# A minibinder for ribosomal protein L35Ae

The target was 50S ribosomal protein L35Ae from a Nitrososphaeria archaeon.

Target sequence: MAWLIGYVLSERFKRSGRSKKKKDYILDFPGVNDKETASLLVGREIEYRDNFVRVEGKIVRTHGVRGRVRARFTKPLPGGFWKGKVYLRVDKPVLEVAKYVEGSYQTV

Starting binder sequence: MSKELLRELIKLLRKFLIKTAKKIMDIMDEIEKVLNKMREEVRKKGDGEEGRRKIERIDEIEIEAEELAIAIKNGLEKEVEKIVEIIKEELKQ

The two are predicted to dock like this:
Amino acid sequence: MAWLIGYVLSERFKRSGRSKKKKDYILDFPGVNDKETASLLVGREIEYRDNFVRVEGKIVRTHGVRGRVRARFTKPLPGGFWKGKVYLRVDKPVLEVAKYVEGSYQTV
Amino acid sequence: MSKELLRELIKLLRKFLIKTAKKIMDIMDEIEKVLNKMREEVRKKGDGEEGRRKIERIDEIEIEAEELAIAIKNGLEKEVEKIVEIIKEELKQ
Repeated sequence: MAWLIGYVLSERFKRSGRSKKKKDYILDFPGVNDKETASLLVGREIEYRDNFVRVEGKIVRTHGVRGRVRARFTKPLPGGFWKGKVYLRVDKPVLEVAKYVEGSYQTV
Repeated sequence: MSKELLRELIKLLRKFLIKTAKKIMDIMDEIEKVLNKMREEVRKKGDGEEGRRKIERIDEIEIEAEELAIAIKNGLEKEVEKIVEIIKEELKQ
């Protein structure tokens, strides 16, 4: 079992109509650089961690064609700077087909 | 049975998985475009409470469509890996 480490790039607001709906966050996982590889991550559980909080979430969509993804968390992430890391557990089959994620692995 | 052919079959099954997962996401992008057009139409007609309810319904549809896509992708992944494991057992002979 291994972990991918990713980073929050931005919030993705649905600003039209002043919606109060759940925010998506755009994440980058180094080594995940195309939509095909990013599509393997959809549906997987994640956890944002910084010095103050740990927040669970899930990858819900790909974002664009360069390997970014959209995620939802159980509660809003603190602040607008998002200095923490996003942890994603990957199993062996994902590792075997997702060569572009090898640079961010942590083994448990 | 040829080990080279068994390994090629694993590669093809995993190729099927990754290309299908991408196609699901391509279609979800198309769905999003339609949902955004629907949001634009609701906003043009005026806001009020009825407009807010319609936006909430569109958001609900989007979430359910995302859950459907995830369920399909997860089910596909599970079934592909079952087959890969059978082939891997054969490779051990």

All structures and effects on binding are a prediction model's plausible guesses, and none was measured.

## The middle of the binder's two helices

The first design combined A21S+D26Y+M28W. In the starting binder, Ala21 rested against target Ser39, Asp26 formed a salt bridge with target Lys35, and Met28 lay against target Arg61. The design was predicted to bind worse, so the start remained the running best. The binder sat differently, with Trp28 against target Phe13 and no steady partner for Ser21 or Tyr26. Lost charge pairing or added bulk may have shifted it.

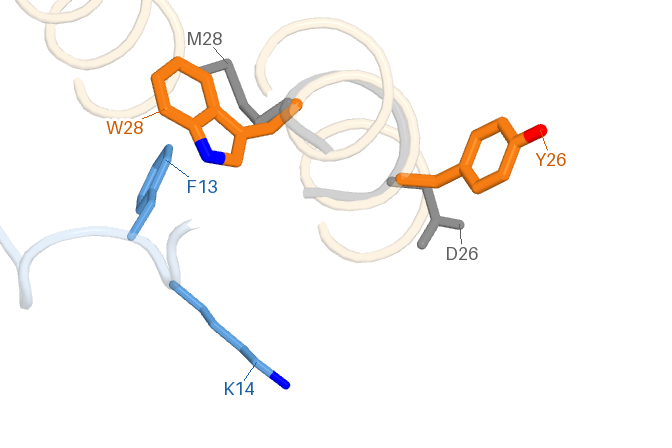
M28W and D26Y with target Phe13 and Lys14, the earlier binder overlaid on the variant's pose; old side chains are gray, new ones orange and target residues blue. These views use one predicted model apiece and draw its polar contacts as dashes; a bond that most other predictions lack is treated as absent in the text.

D26F+K73P again replaced the partner of target Lys35, along with Lys73, which hydrogen-bonded to the backbone of target Leu40 and Val42. The predicted effect was strongly negative, and the binder could not be placed with confidence. Proline probably disturbed the second helix, and neither new side chain could supply the original polar interactions.

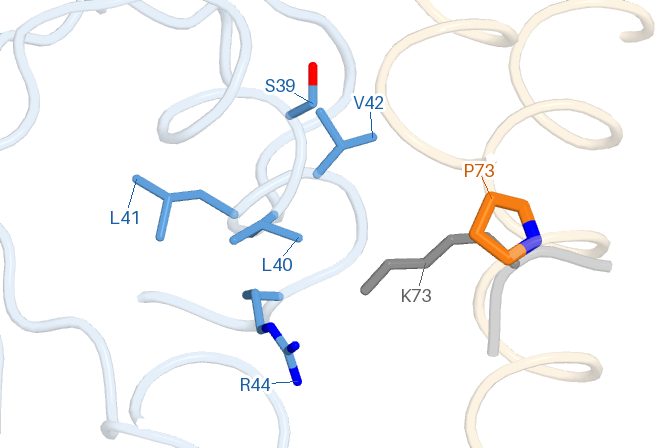
K73P beside target Leu40, Val42 and Arg44.

In K22S+E56D, the outgoing Lys22 had lain along target Lys35 and Glu36, while Glu56 had no steady partner. This pair was predicted to be neutral and was not kept. Ser22 still met target Glu36, Asp56 grazed target Gly17, and binder Lys73 settled against target Val42. A long side chain therefore seemed unnecessary at position 22.

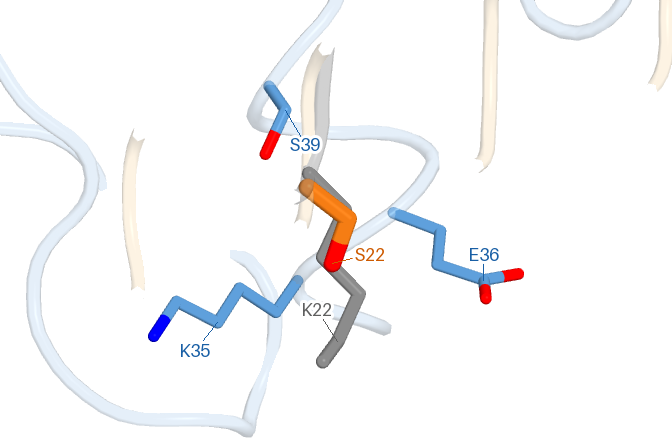
K22S beside target Lys35, Glu36 and Ser39.

Next came E32A+I70V. Glu32 had formed salt bridges with target Arg12, Arg61 and Arg70, and Ile70 had covered target Gly43 and Val60. The design was predicted to bind far worse, with no reliable arrangement of the complex. Removing an acid from an arginine cluster was a likely cause, though the smaller valine may have contributed.

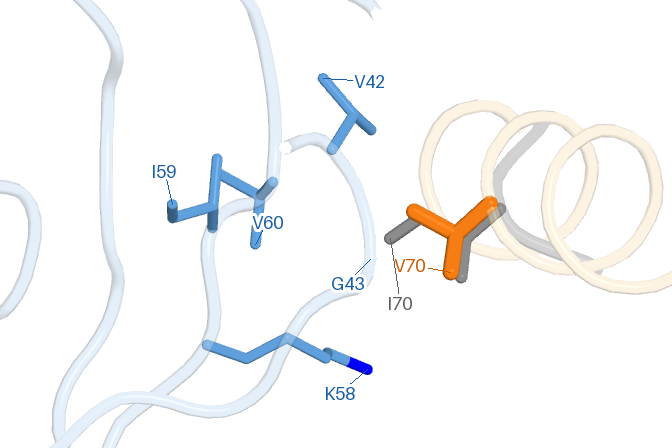
I70V near target Val42, Gly43 and Val60.

D26G+E56Q+I70L changed the same isoleucine, the aspartate paired with target Lys35, and the unengaged Glu56. It was predicted to be highly deleterious, and no dependable binding mode emerged. Glycine removes the charge and favors helices poorly, which could explain the loss without implicating leucine.

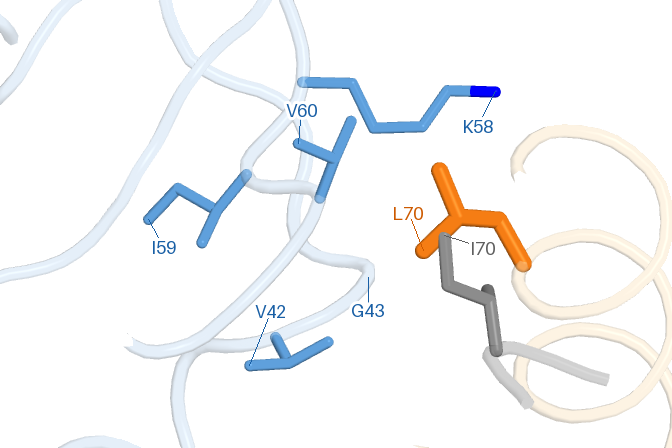
I70L near target Gly43, Lys58 and Val60.

M25L+R43L altered Met25, which nestled among target Ser39, Val42, Arg61 and Thr62, and Arg43, which only brushed target Ser16. The predicted effect was large and negative, leaving the binder's placement uncertain. Branched leucine may have fitted poorly where flexible methionine had reached, although the substitutions were not tested separately.

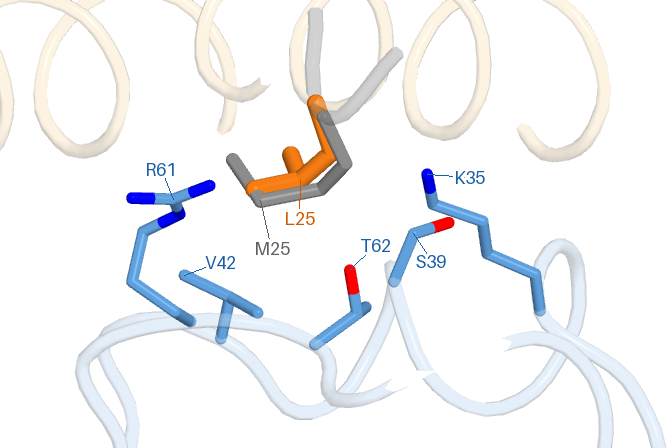
M25L among target Ser39, Val42, Arg61 and Thr62.

## Around the target's basic patch

E32Q+R43I changed the glutamate facing the target's arginine cluster and the arginine near target Ser16. This design was predicted to bind much worse and gave no trustworthy complex. Glutamine keeps roughly the shape of glutamate but is uncharged, suggesting that charge mattered at position 32.

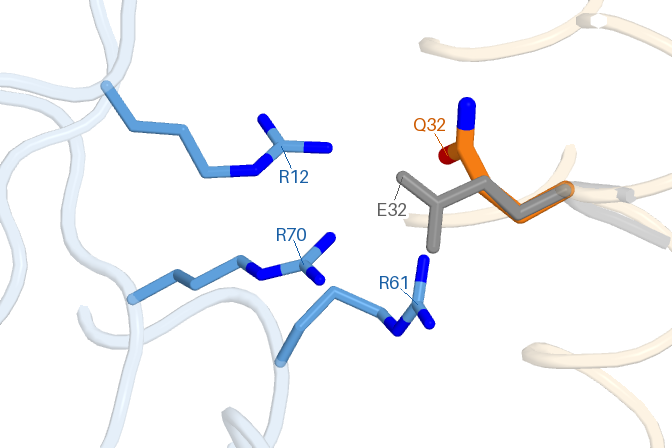
E32Q overlaid on the earlier pose, with target Arg12, Arg61 and Arg70.

R43N+E62L+E66T replaced Arg43 together with Glu62, which paired with target Lys14, and Glu66, which paired with target Arg61 and Arg72. Predicted binding was about unchanged, and the running best stayed. Asn43 had no steady contact, Leu62 skimmed target Lys14 and Arg61, and Thr66 still leaned on that arginine. These salt bridges from the second helix appeared dispensable, as did Arg43.

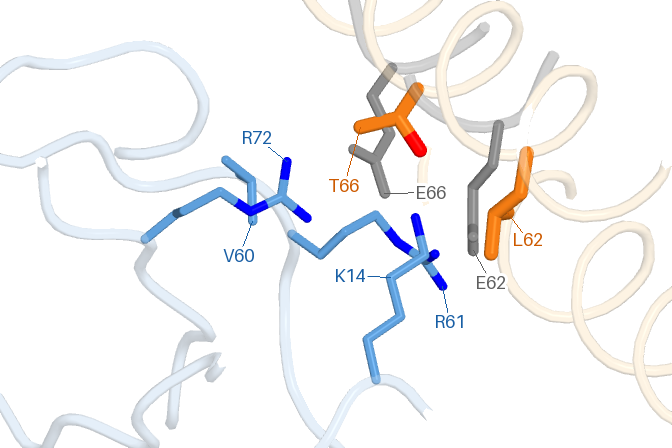
E66T and E62L near target Lys14, Arg61 and Arg72.

Before I18P+A21P+D59E, Ile18 touched target Glu36 and Leu40, Ala21 touched target Ser39, and Asp59 had no stable partner. The combination was predicted to be severely deleterious, with no clear docking position. Proline lacks the backbone hydrogen that a helix needs for bonding, so two in close succession probably distorted the first helix.

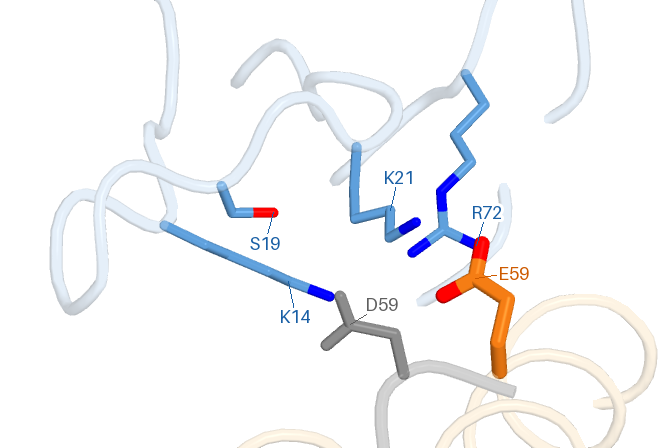
D59E overlaid on the earlier pose, near target Lys14, Lys21 and Arg72.

D29S+E32Q neutralized Asp29, which bridged target Lys35 and Arg61, and Glu32 beside the target's arginines. Binding was predicted to be far worse, and the new contacts could not be assigned. These acids, a helical turn apart, plausibly worked together to offset the target's concentrated positive charge.

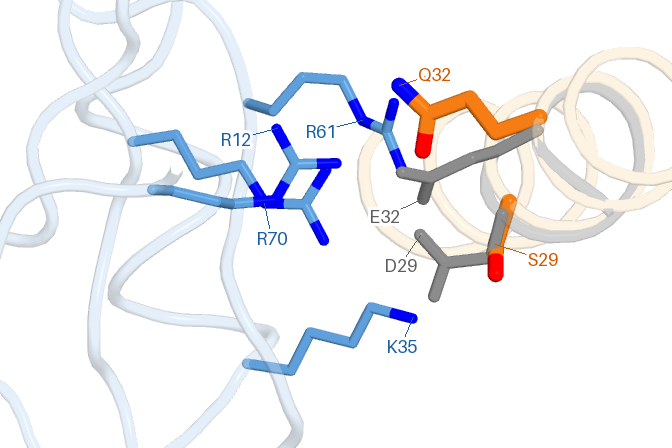
E32Q and D29S overlaid on the earlier pose, with target Arg12, Lys35, Arg61 and Arg70.

E32Q+D47E+K73M combined the same change at the arginine cluster with changes to Asp47, a loop residue without steady contacts, and Lys73, which bonded to the target's backbone. The predicted effect was strongly negative. No convincing complex formed, perhaps because Gln32 lacked the charge and the Met73 side chain could not donate hydrogen bonds.

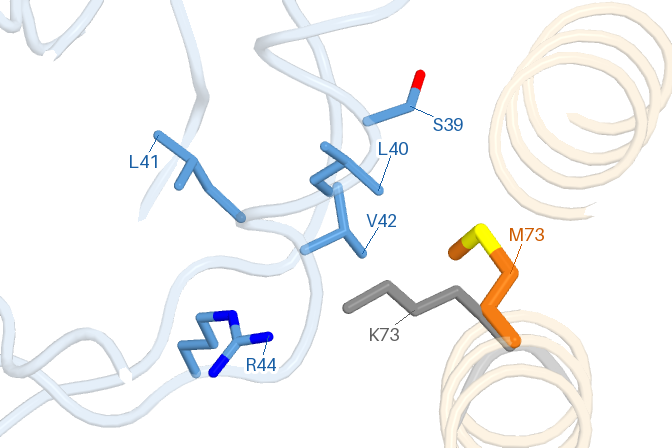
K73M overlaid on the earlier pose, beside target Leu40, Val42 and Arg44.

R43F+E62D+E81A replaced residues that had grazed target Ser16, paired with target Lys14 and rested on target Pro93, respectively. It was predicted to be neutral and was not carried forward. None of the new side chains held a steady contact. Binder Glu66 and Glu67 lost their bridges to target Arg61 and Lys58, while Glu66 gained contact with target Val60. The lost interactions apparently contributed little on balance.

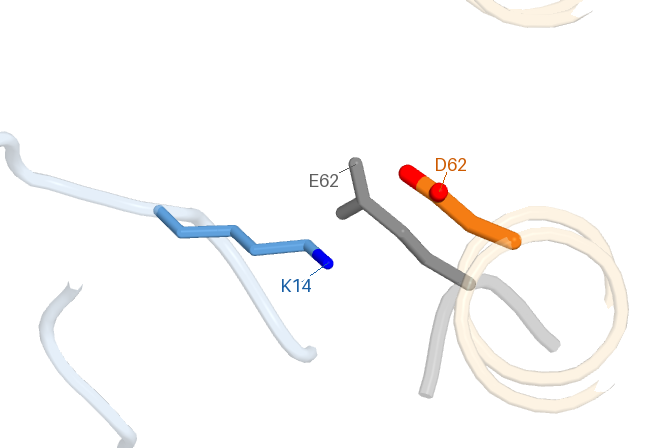
E62D with target Lys14.

A21S+D29Y+E81Q changed the alanine at target Ser39, the aspartate between target Lys35 and Arg61, and the glutamate at target Pro93. The design was predicted to bind far worse, and its orientation was unresolved. Replacing Asp29 with a bulky, uncharged ring was a plausible cause, though serine at position 21 could also have weakened the helix.

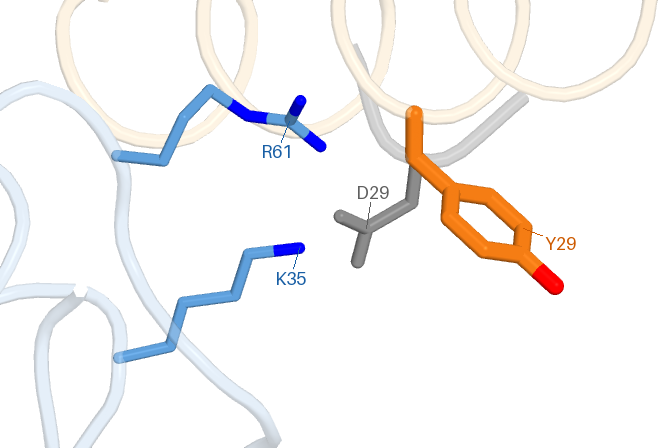
D29Y with target Lys35 and Arg61.

## From target Val60 to the C-terminal helix

In I70W+K88R, the original isoleucine lay over target Gly43 and Val60, and the lysine had no steady contact. The predicted effect was neutral, so neither substitution was retained. Trp70 spread across target Val42, Gly43, Lys58 and Val60 and hydrogen-bonded to the Val60 backbone. Arg88 paired with target Glu96 but also approached the positive target Lys92. Binder Met25 lost contact with target Arg61, and binder Glu67 with target Lys58, so gains and losses may have cancelled.

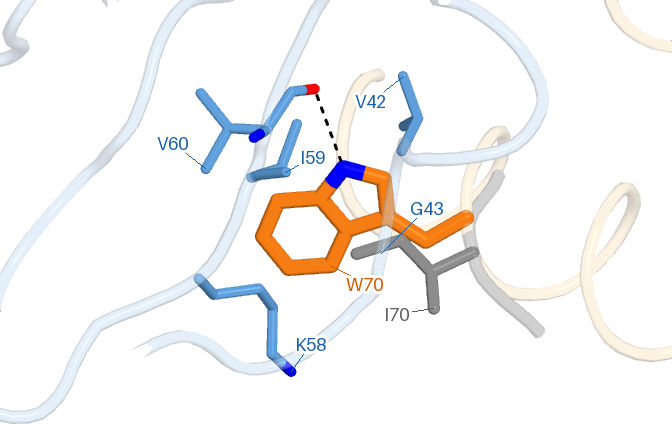
I70W with target Val42, Gly43, Lys58 and Val60.

F16L+E81M exchanged Phe16, which had no steady target contact, and Glu81, which rested on target Pro93. This design was predicted to bind better and became the running best. Met81 lay along target Lys92, Pro93 and Glu96, binder Arg14 gained a hydrogen bond to the target's Glu96 backbone, and binder Ile70 reached target Val42. Methionine probably offered more nonpolar surface while removing an acid near target Glu96. Leu16 made no steady contact, but an indirect contribution could not be excluded.

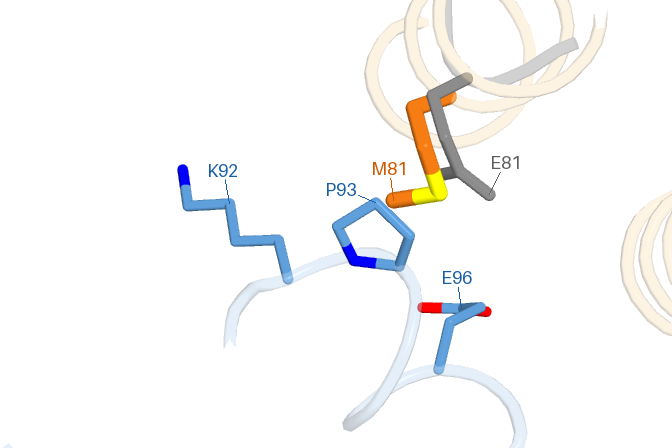
E81M with target Lys92, Pro93 and Glu96.

On that background came I70M+E77I. Ile70 now touched target Val42 and Gly43, while Glu77 paired with target Arg44 and met target Pro93. The pair was predicted to be deleterious and was dropped. Met70 contacted target Gly43, Lys58 and Val60, but Ile77 hardly reached target Pro93. The new hydrogen bond from binder Arg14 disappeared, as did the contact between binder Met81 and target Lys92. Since position 70 had accommodated tryptophan, losing the Glu77 salt bridge seemed the likelier cause.

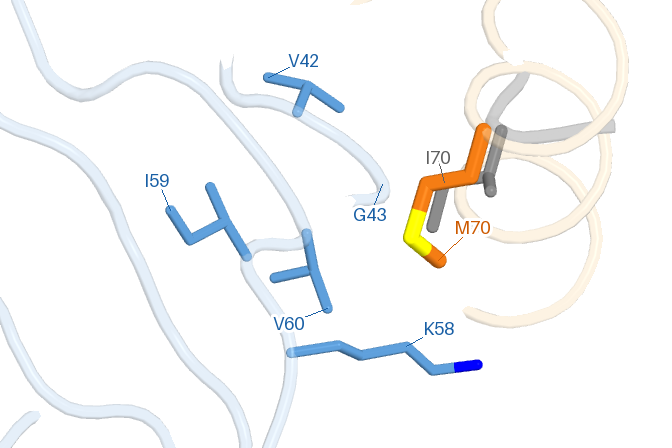
I70M with target Gly43, Lys58 and Val60.

R14Y+I18L+A21L was also built on F16L+E81M. Arg14 had held target Glu96 through a salt bridge and a backbone hydrogen bond, and touched target Val97. Ile18 had met target Glu36, Leu40, Val97 and Tyr100, and Ala21 had met target Ser39. The combination was predicted to be beneficial and became the running best. Tyr14 lay against target Glu96, Val97 and Tyr100, Leu18 kept target Glu36 and Val97, and Leu21 covered target Ser39 and Leu40. Binder Lys11, Asp59 and Glu85 gained contacts with target Tyr100, Lys21 and Lys92, respectively, while binder Met25 and Met81 lost some of theirs. A better nonpolar fit may have outweighed the lost polar bonds, though no single substitution could be credited.

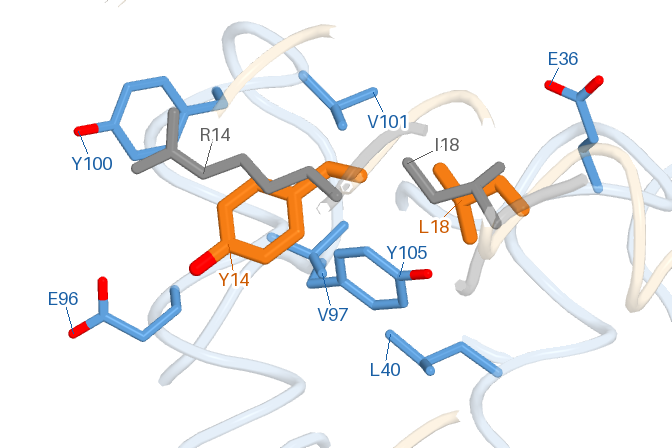
I18L and R14Y with target Glu36, Leu40, Glu96, Val97 and Tyr100.

## The whole interface

The best design overall carried R14Y+F16L+I18L+A21L+E81M and was predicted to bind far better than the start, with a confidently modelled interface.

Final binder sequence: MSKELLRELIKLLYKLLLKTLKKIMDIMDEIEKVLNKMREEVRKKGDGEEGRRKIERIDEIEIEAEELAIAIKNGLEKEVMKIVEIIKEELKQ

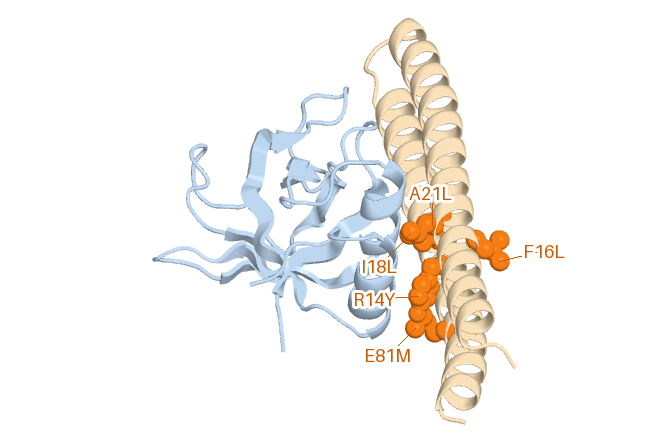
The final complex, with the target pale blue, the binder pale orange and side chains that differ from the start as orange spheres.

The predictions favored aromatic or nonpolar side chains against the target's helices: binder Tyr14, Leu18 and Leu21 across target Leu40, Val97 and Tyr100, and binder Met81 beside target Pro93. In the middle of the binder, they favored keeping flexible Met25, a large hydrophobic residue at position 70, and Lys73 as a hydrogen-bond donor to the target's backbone.

They also favored acids at binder positions 26, 29 and 32, facing target Lys35 and the arginine cluster, and probably at 77, facing target Arg44. Binder positions 22, 43, 62 and 66 were more forgiving. Because substitutions always came in groups, these preferences remain inferences. The clearest things to avoid were neutralizing Asp26, Asp29 or Glu32 and putting proline or glycine into the binder's contacting helices.